# Fitting a nanobody to a Kocuria polyketide cyclase

How should a binder meet a surface where aromatic and aliphatic side chains lie among charged and polar ones? Covering nonpolar groups is generally favorable, but polar groups taken out of water need new partners. This site on a polyketide cyclase from Kocuria poses that problem across helix, strand and loop.

Target sequence: MAESSIVEFEERLIIHAPANVVERMLVDAPALPQWRTCMRENVETSDPIMRPGTTVTFVTTQYGLHFDYIQIVSQYIPGQTLAYRTTKGLFFIDTTYEWVEDHGSTRLTCHYRLCVPKNKQFIKRLVERSFQNQSRDDNKNLKHLLETGAQRYRAASDLTPDEPRLESLT

Starting nanobody: QLQLVESGGGLVQAGGSMRLSCAASGSSGFLVWGWHRQAPGKQRELVAAIINKDTEYDDSVKGRFTISRDNTKNTVYLQMNSLKVEDTAVYYCARYGFFDTDKIYWGQGTQVTVSS

A model of the two together, with the target as the first chain:
């Protein structure tokens, strides 16, 4: 019963950048809008560094609708893992990133687990497909930004937010 | 409150085509539209659903039915081709609530009758 309401999948990718560079982008909360397609509007973070307890609030416009989403960092193990949970949004989503350096490149594994409400089980396959498409697009954006150097974010060492340098991309 | 107004049902010969429309009035805020149907003595079942550009169909209608939406008219459509007698049912459009509500907003239903 409960397991029929759970959708899980992984995406694996090779990013041609060192692991410390990949990690810096992943933990840079102000940089999230540069690669997560749903976070282009009204993004607010509780801390410029992604650490357990950091919240990211955003409004999605990807579906022609305005939803408030809240995500919270649930785990961060430097050099290894970053995880989030969605606490407000369309569906509850657990996301885990794991990475390891391999010959100057980074192997990134993205694990996703989401729950579809019981009274909406009839659209489970549609929800799964829609989320898979979105996650693939986000991961492509992340890979592209890191490999081409087209990044718009503050350095992770700056703990007090200023105006992000999002317009510095070429 | 959200109201859904369906149109396009009626009588059609087997092998024929029909297009259902469902227009929403009131506030928006839902990502997912669906069409369901209920044949006499049977439970209401999903026919097709759409989130943005992604669609899902019941296996019995794949290749014959197409769901689409027009956001400028706040309207969802169901194009039904190659109709069969077993497609006879009351068809309901729906919008699905999420977050803190389990509400599903239903239209009044429109009868589709396929004669042989």
């Amino acid at each position: 019963m409960a397991e029929s309401s759970i959708v899980e999948f992984e995406e694996r990718l090779i990013i041609h950048a060192p692991a410390n560079v990949v990690e810096r982008m992943l933990v840079d909360a102000p940089a999230l809008p540069q690669w997560r397609t749903c976070m282009r509007e009204n993004v607010e973070t509780s801390d410029p560094i992604m650490r357990p307890g950091t919240t990211v609030t955003f409004v999605t416009t990807q579906y022609g609708l305005h939803f408030d989403y809240i995500q919270i960092v649930s785990q961060y193990i430097p050099g290894q893992t970053l995880a989030y949970r969605t606490t407000k949004g369309l569906f509850f989503i657990d996301t885990t990133y794991e990475w390891v350096e391999d010959h100057g490149s980074t192997r990134l594994t993205c694990h996703y687990r989401l729950c579809v409400p019981k009274n909406k089980q009839f659209i489970k396959r549609l929800v799964e497909r829609s989320f898979q498409n979105q996650s693939r697009d986000d991961n492509k954006n992340l890979k592209h930004l890191l490999e081409t150097g087209a990044q718009r974010y503050r350095a992770a060492s700056d703990l007090t937010p200023d105006e992000p340098r999002l317009e510095s991309l070429t | 409150q959200l109201q859904l107004v369906e149109s396009g049902g009626g009588l059609v010969q087997a092998g024929g085509s029909m297009r259902l429309s469902c227009a929403a009035s009131g506030s928006s805020g839902f990502l997912v539209w669906g069409w369901h149907r209920q044949a006499p003595g049977k439970q209401r079942e999903l026919v097709a659903a759409i989130i943005n550009k992604d669609t899902e169909y019941d296996d019995s209608v794949k290749g014959r039915f197409t769901i689409s939406r027009d956001n400028t008219k706040n309207t969802v459509y169901l194009q039904m081709n190659s109709l069969k007698v077993e497609d006879t049912a009351v068809y309901y459009c729906a919008r699905y609530g999420f977050f803190d509500t389990d509400k599903i907003y239903w239209g009044q239903g429109t009868q589709v009758t396929v004669s042989s």

All structures and binding effects here come from computation, not experiment. Numbering is sequential along each chain, not by an antibody scheme. Each round modifies the reference, the best design so far, which is initially the starting nanobody.

## Round 1: L31K

Problem: In the binder's CDR1, L31 rests against target Y63 and L90. Would L31K likely compromise the binder's hold?

Solution: Yes, the predicted hold weakens, and no reliable pose emerges. Lysine's charge probably suits these nonpolar surfaces poorly.

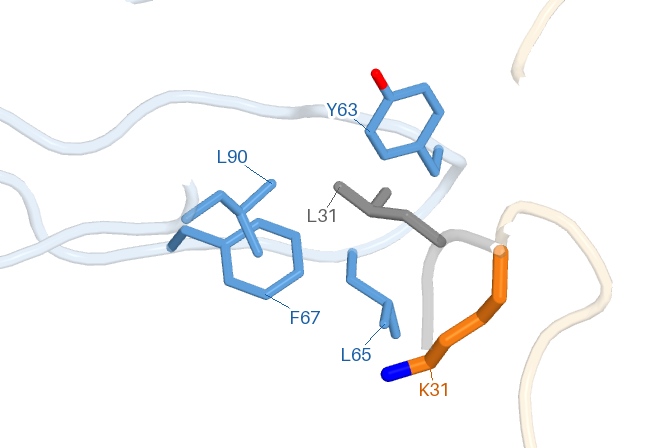
L31K, with the old side chain gray, the new one orange, and target Y63, L65, F67 and L90 blue. Throughout, dashed lines are the polar contacts of just the one model drawn; the discussion ignores those that don't recur across predictions.

## Round 2: G29I and E56P

Problem: G29 in CDR1 grazes target L65 and F67. E56 in CDR2 lies against target R125 and L126 and forms salt bridges with R125 and R129. Characterise the outcome of G29I with E56P.

Solution: Predicted binding is severely impaired, leaving the binder's placement uncertain. Proline may distort CDR2, or isoleucine may crowd CDR1, but their effects cannot be separated.

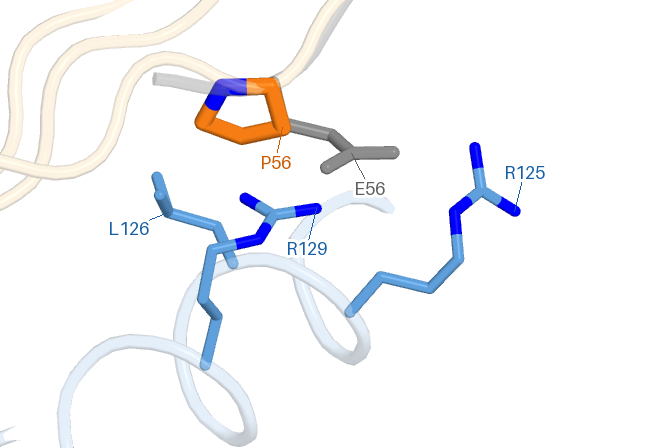
E56P, laid onto the earlier pose, beside target R125, L126 and R129.

## Round 3: F98Q

Problem: F98 in CDR3 leans on target L90. Is binding gained or reduced with F98Q?

Solution: Neither; it is predicted to stay about the same, so the reference stands. Q98 meets target F92 and makes a backbone hydrogen bond to target K120. Binder L46 gains target I123, while binder Y96 loses K120. These changes may offset one another.

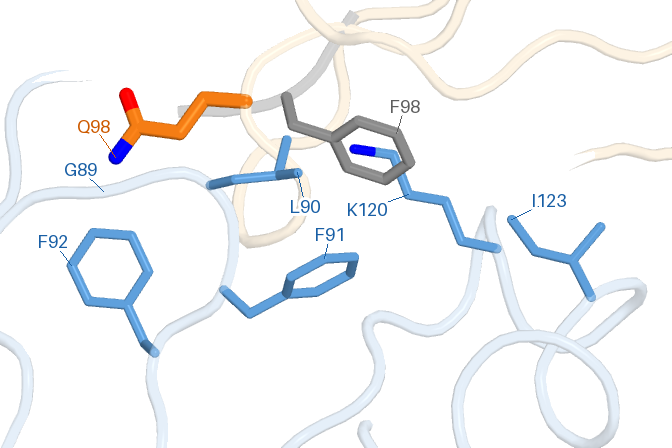
F98Q among target L90, F91, F92 and K120.

## Round 4: Y96F

Problem: Y96 in CDR3 sits against target K120, F122 and I123. Is Y96F predicted to improve on the reference?

Solution: No, it is a step backward, with no dependable pose. Only the hydroxyl is removed, which suggests that it matters, although the contacts reveal no hydrogen bond from it to the target.

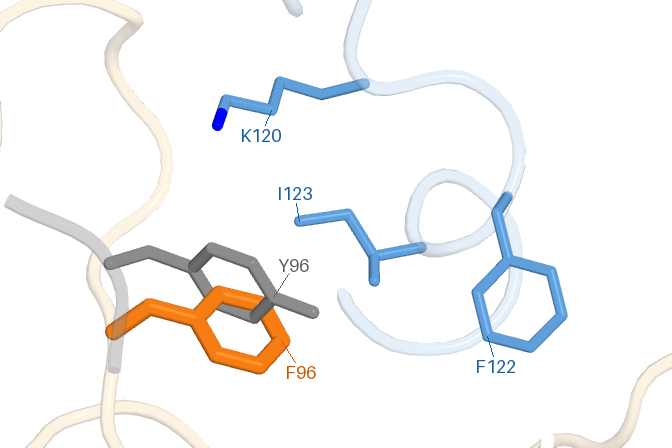
Y96F beside target K120, F122 and I123.

## Round 5: L31F

Problem: Binder L31 contacts target Y63 and L90. What is the binding outcome of the aromatic replacement L31F?

Solution: No meaningful shift is predicted, and leucine stays. F31 keeps those partners and adds target F67 and F91. The position appears to prefer nonpolar residues to lysine, without rewarding a wider reach.

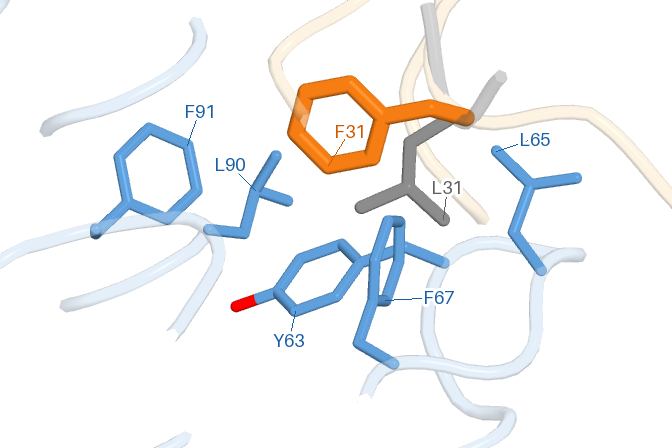
L31F among target Y63, F67, L90 and F91.

## Round 6: G29M

Problem: Binder G29 only brushes target L65 and F67. Does G29M enhance binding?

Solution: No, it reduces predicted binding. M29 scarcely reaches target L65, and binder Y96 loses contact with target K120. The loop may be giving up glycine's flexibility for little in return.

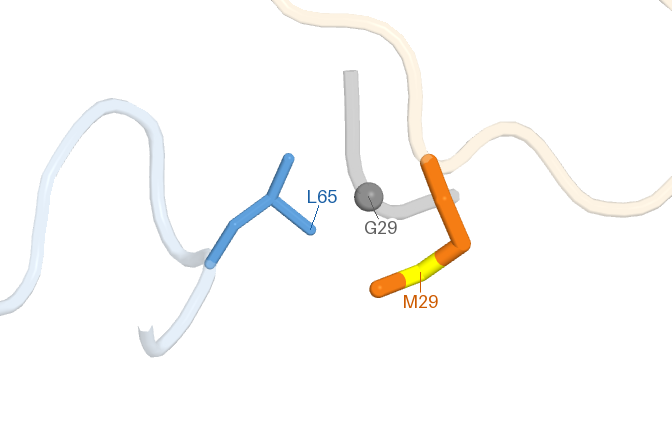
G29M near target L65.

## Round 7: Y57W

Problem: Y57 in CDR2 has no lasting contact with the target. Would Y57W likely compromise the hold?

Solution: Yes, a weaker hold is expected, and the pose is uncertain. Direct contacts do not explain this; the larger ring might disturb the binder's own structure.

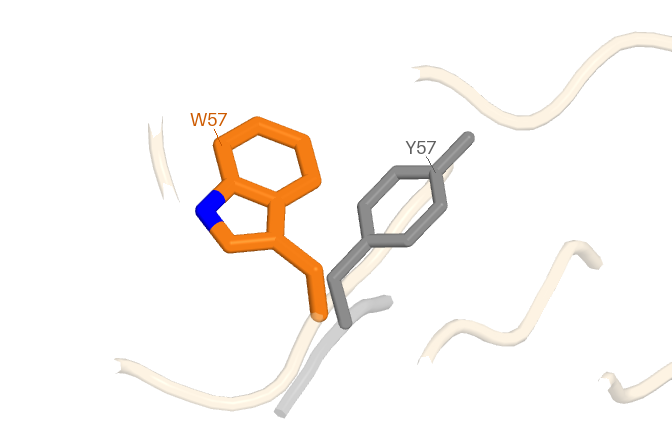
Y57W, with no target residue close enough to draw.

## Round 8: T55P

Problem: T55 in CDR2 makes a backbone hydrogen bond to target R129. Characterise the outcome of T55P.

Solution: Predicted binding is greatly impaired, and no convincing pose is found. Proline lacks an amide hydrogen and restricts backbone angles, so it may disrupt the geometry behind that bond.

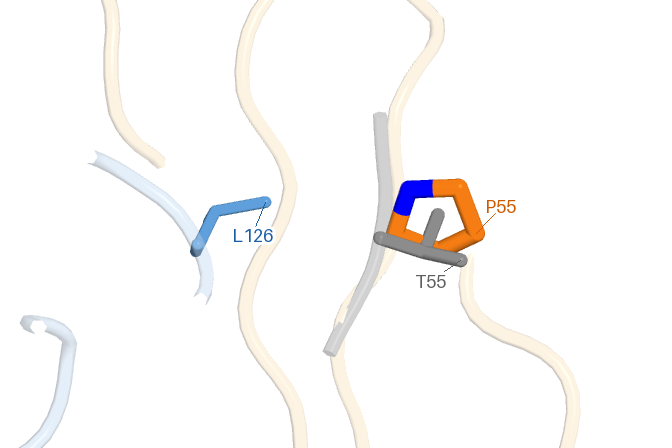
T55P, laid onto the earlier pose, near target L126.

## Round 9: T55V

Problem: T55V swaps a hydroxyl for a methyl on the same binder residue, the hydrogen-bond partner of target R129. Is binding gained or reduced?

Solution: Neither; predicted binding is essentially unchanged, and threonine stays. V55 preserves the bond to R129. Together with the proline result, this suggests that backbone shape matters more here than the hydroxyl.

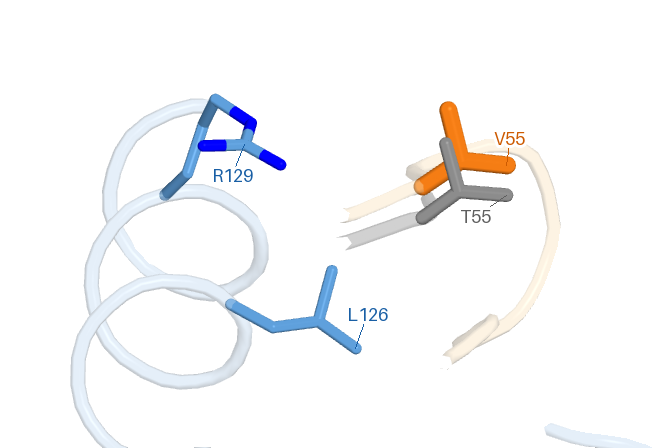
T55V beside target L126 and R129.

## Round 10: V32Y

Problem: V32 in CDR1 lightly touches target I123 and L126. Is V32Y predicted to be an improvement?

Solution: No, it is a large step backward, without a trustworthy pose. Light contact need not mean spare room, and tyrosine may be too long or too polar for this space.

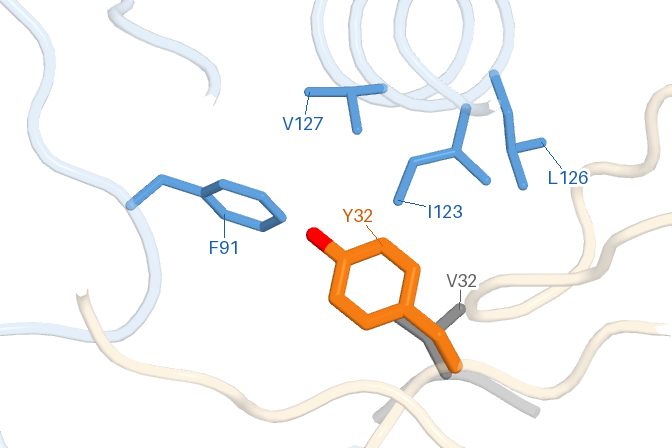
V32Y among target F91, I123, L126 and V127.

## Round 11: E56L

Problem: Binder E56 pairs its charge with target R125 and R129 and lies against R125 and L126. What is the binding outcome of E56L?

Solution: An improvement is predicted, and E56L enters the reference. The salt bridges disappear, while L56 keeps contact with L126 on the target helix. Exposed salt bridges often barely repay the cost of shedding water, so a nonpolar contact between leucines may be worth more.

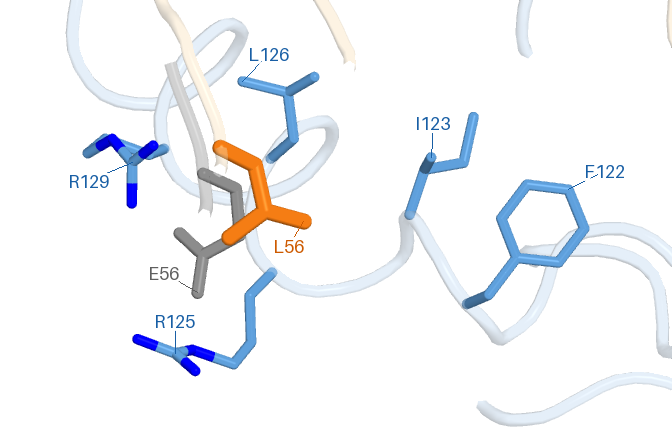
E56L beside target R125, L126 and R129.

## Round 12: G29Y and V32F

Problem: In the new reference, binder G29 skims target L65 and F67, and binder V32 skims target F91 and I123. Does G29Y with V32F enhance binding?

Solution: No, computed binding falls. Y29 settles against target F67, and F32 against target F91 and I123, so the contacts alone do not explain the loss. Strain from added bulk in CDR1 is plausible, but neither replacement can be singled out.

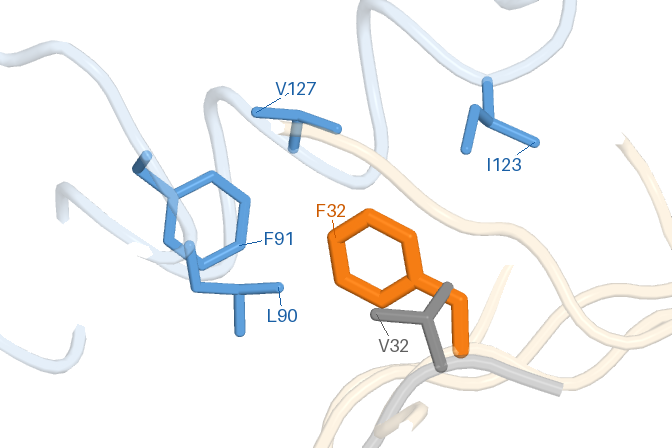
V32F among target L90, F91, I123 and V127.

## Round 13: Y96I

Problem: Binder Y96 lies against target K120, F122 and I123. Would Y96I likely compromise the hold?

Solution: Yes, the modelled hold loosens, although I96 keeps the same partners. Binder T101 gains a backbone hydrogen bond to target K120, and binder F99 loses target L90. Since phenylalanine also falls short, the position may need tyrosine's ring and hydroxyl together.

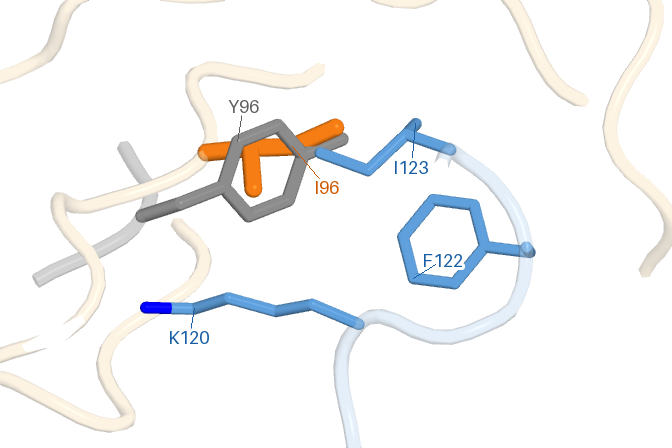
Y96I beside target K120, F122 and I123.

## Round 14: I104R

Problem: I104 in CDR3 rests on target F122. Characterise the outcome of I104R.

Solution: Predicted binding is sharply impaired, and the binder cannot be placed reliably. Arginine probably spoils the nonpolar cover over F122 and may bring a positive charge too close to target K120.

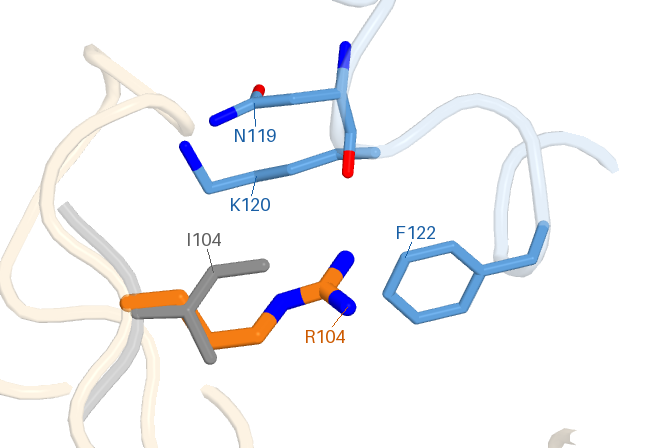
I104R, laid onto the earlier pose, beside target N119, K120 and F122.

## Round 15: V32L and L56I

Problem: Binder V32 just reaches target F91 and I123, while binder L56 contacts target L126. Is binding gained or reduced with V32L and L56I?

Solution: It is predicted to be reduced. L32 presses against target I123, and I56 retains L126, so the contacts offer no clear cause. Extra size at binder position 32 or altered branching at 56 could be responsible.

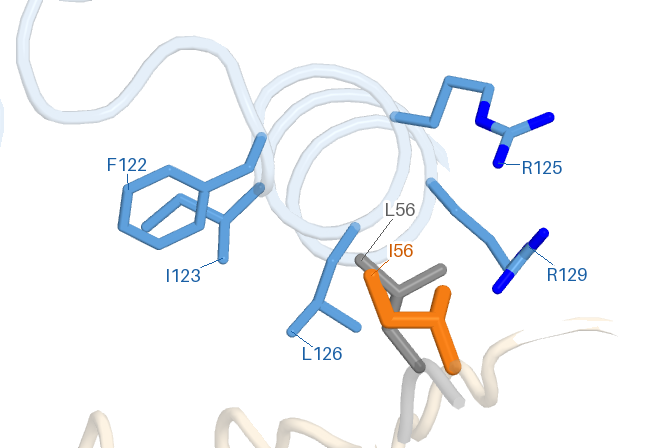
L56I near target I123, R125, L126 and R129.

## Round 16: F99G

Problem: In the reference, F99 in CDR3 spreads over target L90, F91, F92 and P117. Is F99G predicted to be an improvement?

Solution: Yes, it is, and F99G joins E56L in the reference. G99 forms a hydrogen bond with target L90, backbone to backbone. Binder L31 gains target Q62 and binder L56 gains target I123, while binder D102 loses its backbone hydrogen bond to target N119. Removing the ring probably lets CDR3 approach the target loop closely enough for their main chains to pair.

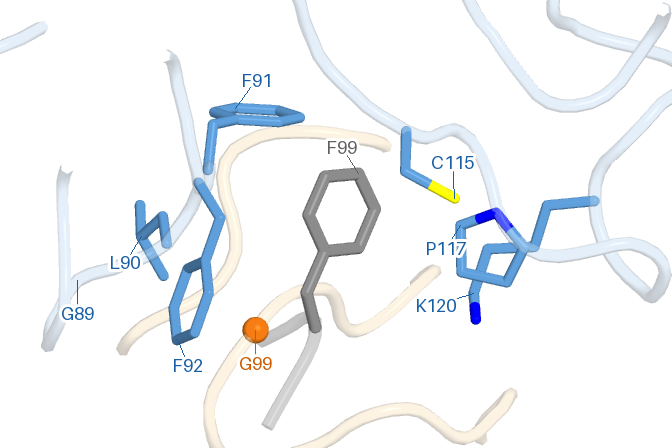
F99G beside target L90, F91, F92 and P117.

## Round 17: W33M and I51L

Problem: W33 in CDR1 makes no consistent target contact, while I51 in CDR2 meets target L126, V127 and S130. Does W33M with I51L enhance binding?

Solution: Yes, it enhances predicted binding, and both replacements are carried forward. L51 keeps the helix contacts and adds target F91, while M33 still has no steady partner on the target. Binder D102 trades its salt bridge with target K120 for backbone hydrogen bonds to target N119 and K120, and binder N52 loses a hydrogen bond to target Y63. Leucine may fit better, or methionine may adjust the binder internally; neither is tested alone.

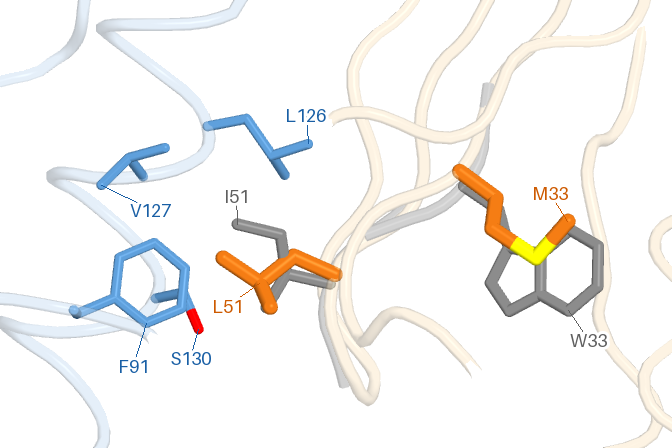
I51L and W33M with target F91, L126, V127 and S130.

## Round 18: Y96Q and I104W

Problem: Binder Y96 contacts target K120, F122 and I123, and binder I104 now contacts target N119, K120 and F122. Would Y96Q with I104W enhance binding?

Solution: No, predicted binding drops steeply, no credible pose remains, and the reference stands. Losing one ring while adding a bulky one nearby may upset the fit around F122, though each replacement's share is unknown.

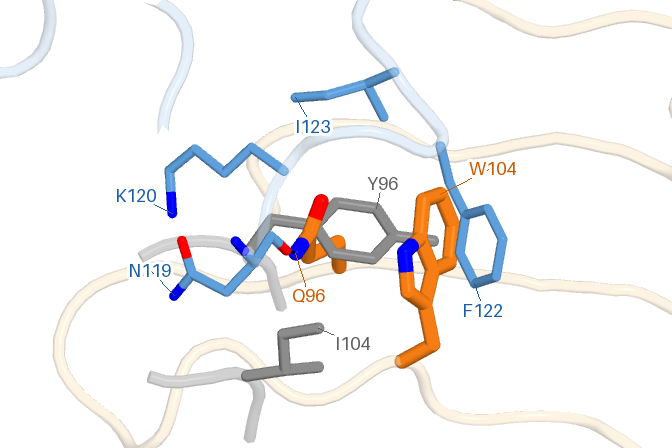
Y96Q and I104W beside target N119, K120, F122 and I123.

## The resulting design: W33M, I51L, E56L and F99G

The best design is the reference from round 17. It is predicted to bind far better than the starting nanobody, and its interface is modelled with moderate confidence.

Final nanobody: QLQLVESGGGLVQAGGSMRLSCAASGSSGFLVMGWHRQAPGKQRELVAAILNKDTLYDDSVKGRFTISRDNTKNTVYLQMNSLKVEDTAVYYCARYGFGDTDKIYWGQGTQVTVSS

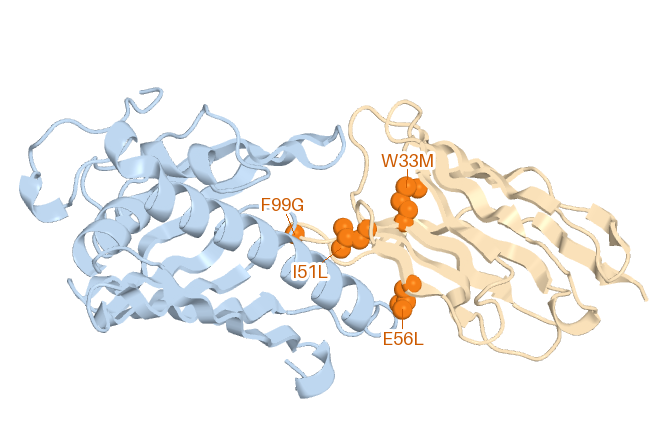
The whole final complex, with the target pale blue, the binder pale orange, and side chains that differ from the start as orange spheres.

## What does this target want from a binder?

The predictions favor medium-sized nonpolar side chains along the target helix. Binder L51 spans target F91, L126, V127 and S130, and binder L56 covers target I123 and L126, outperforming glutamate despite the nearby arginines. Around target F122, they favor tyrosine at binder position 96 and isoleucine at 104, supported by framework H36 and L46. Binder position 31 accepts leucine or phenylalanine.

The modelled polar contacts rely heavily on backbone atoms. Binder T55 bonds to target R129, binder G97 to target K120, and binder D102 to target N119 and K120. Glycine is favored over phenylalanine at binder position 99, where it pairs with target L90. Binder D54 also hydrogen-bonds to target S130 and N133, though its importance is untested. Valine at binder position 55 and glutamine at 98 are tolerated in the starting design.

The predictions argue against positive charge at binder positions 31 and 104, proline at 55, tryptophan at 57, added bulk at 29 and 32, and replacing Y96. Overall, they favor well-fitted nonpolar side chains and backbone hydrogen bonds over simply touching more of the target.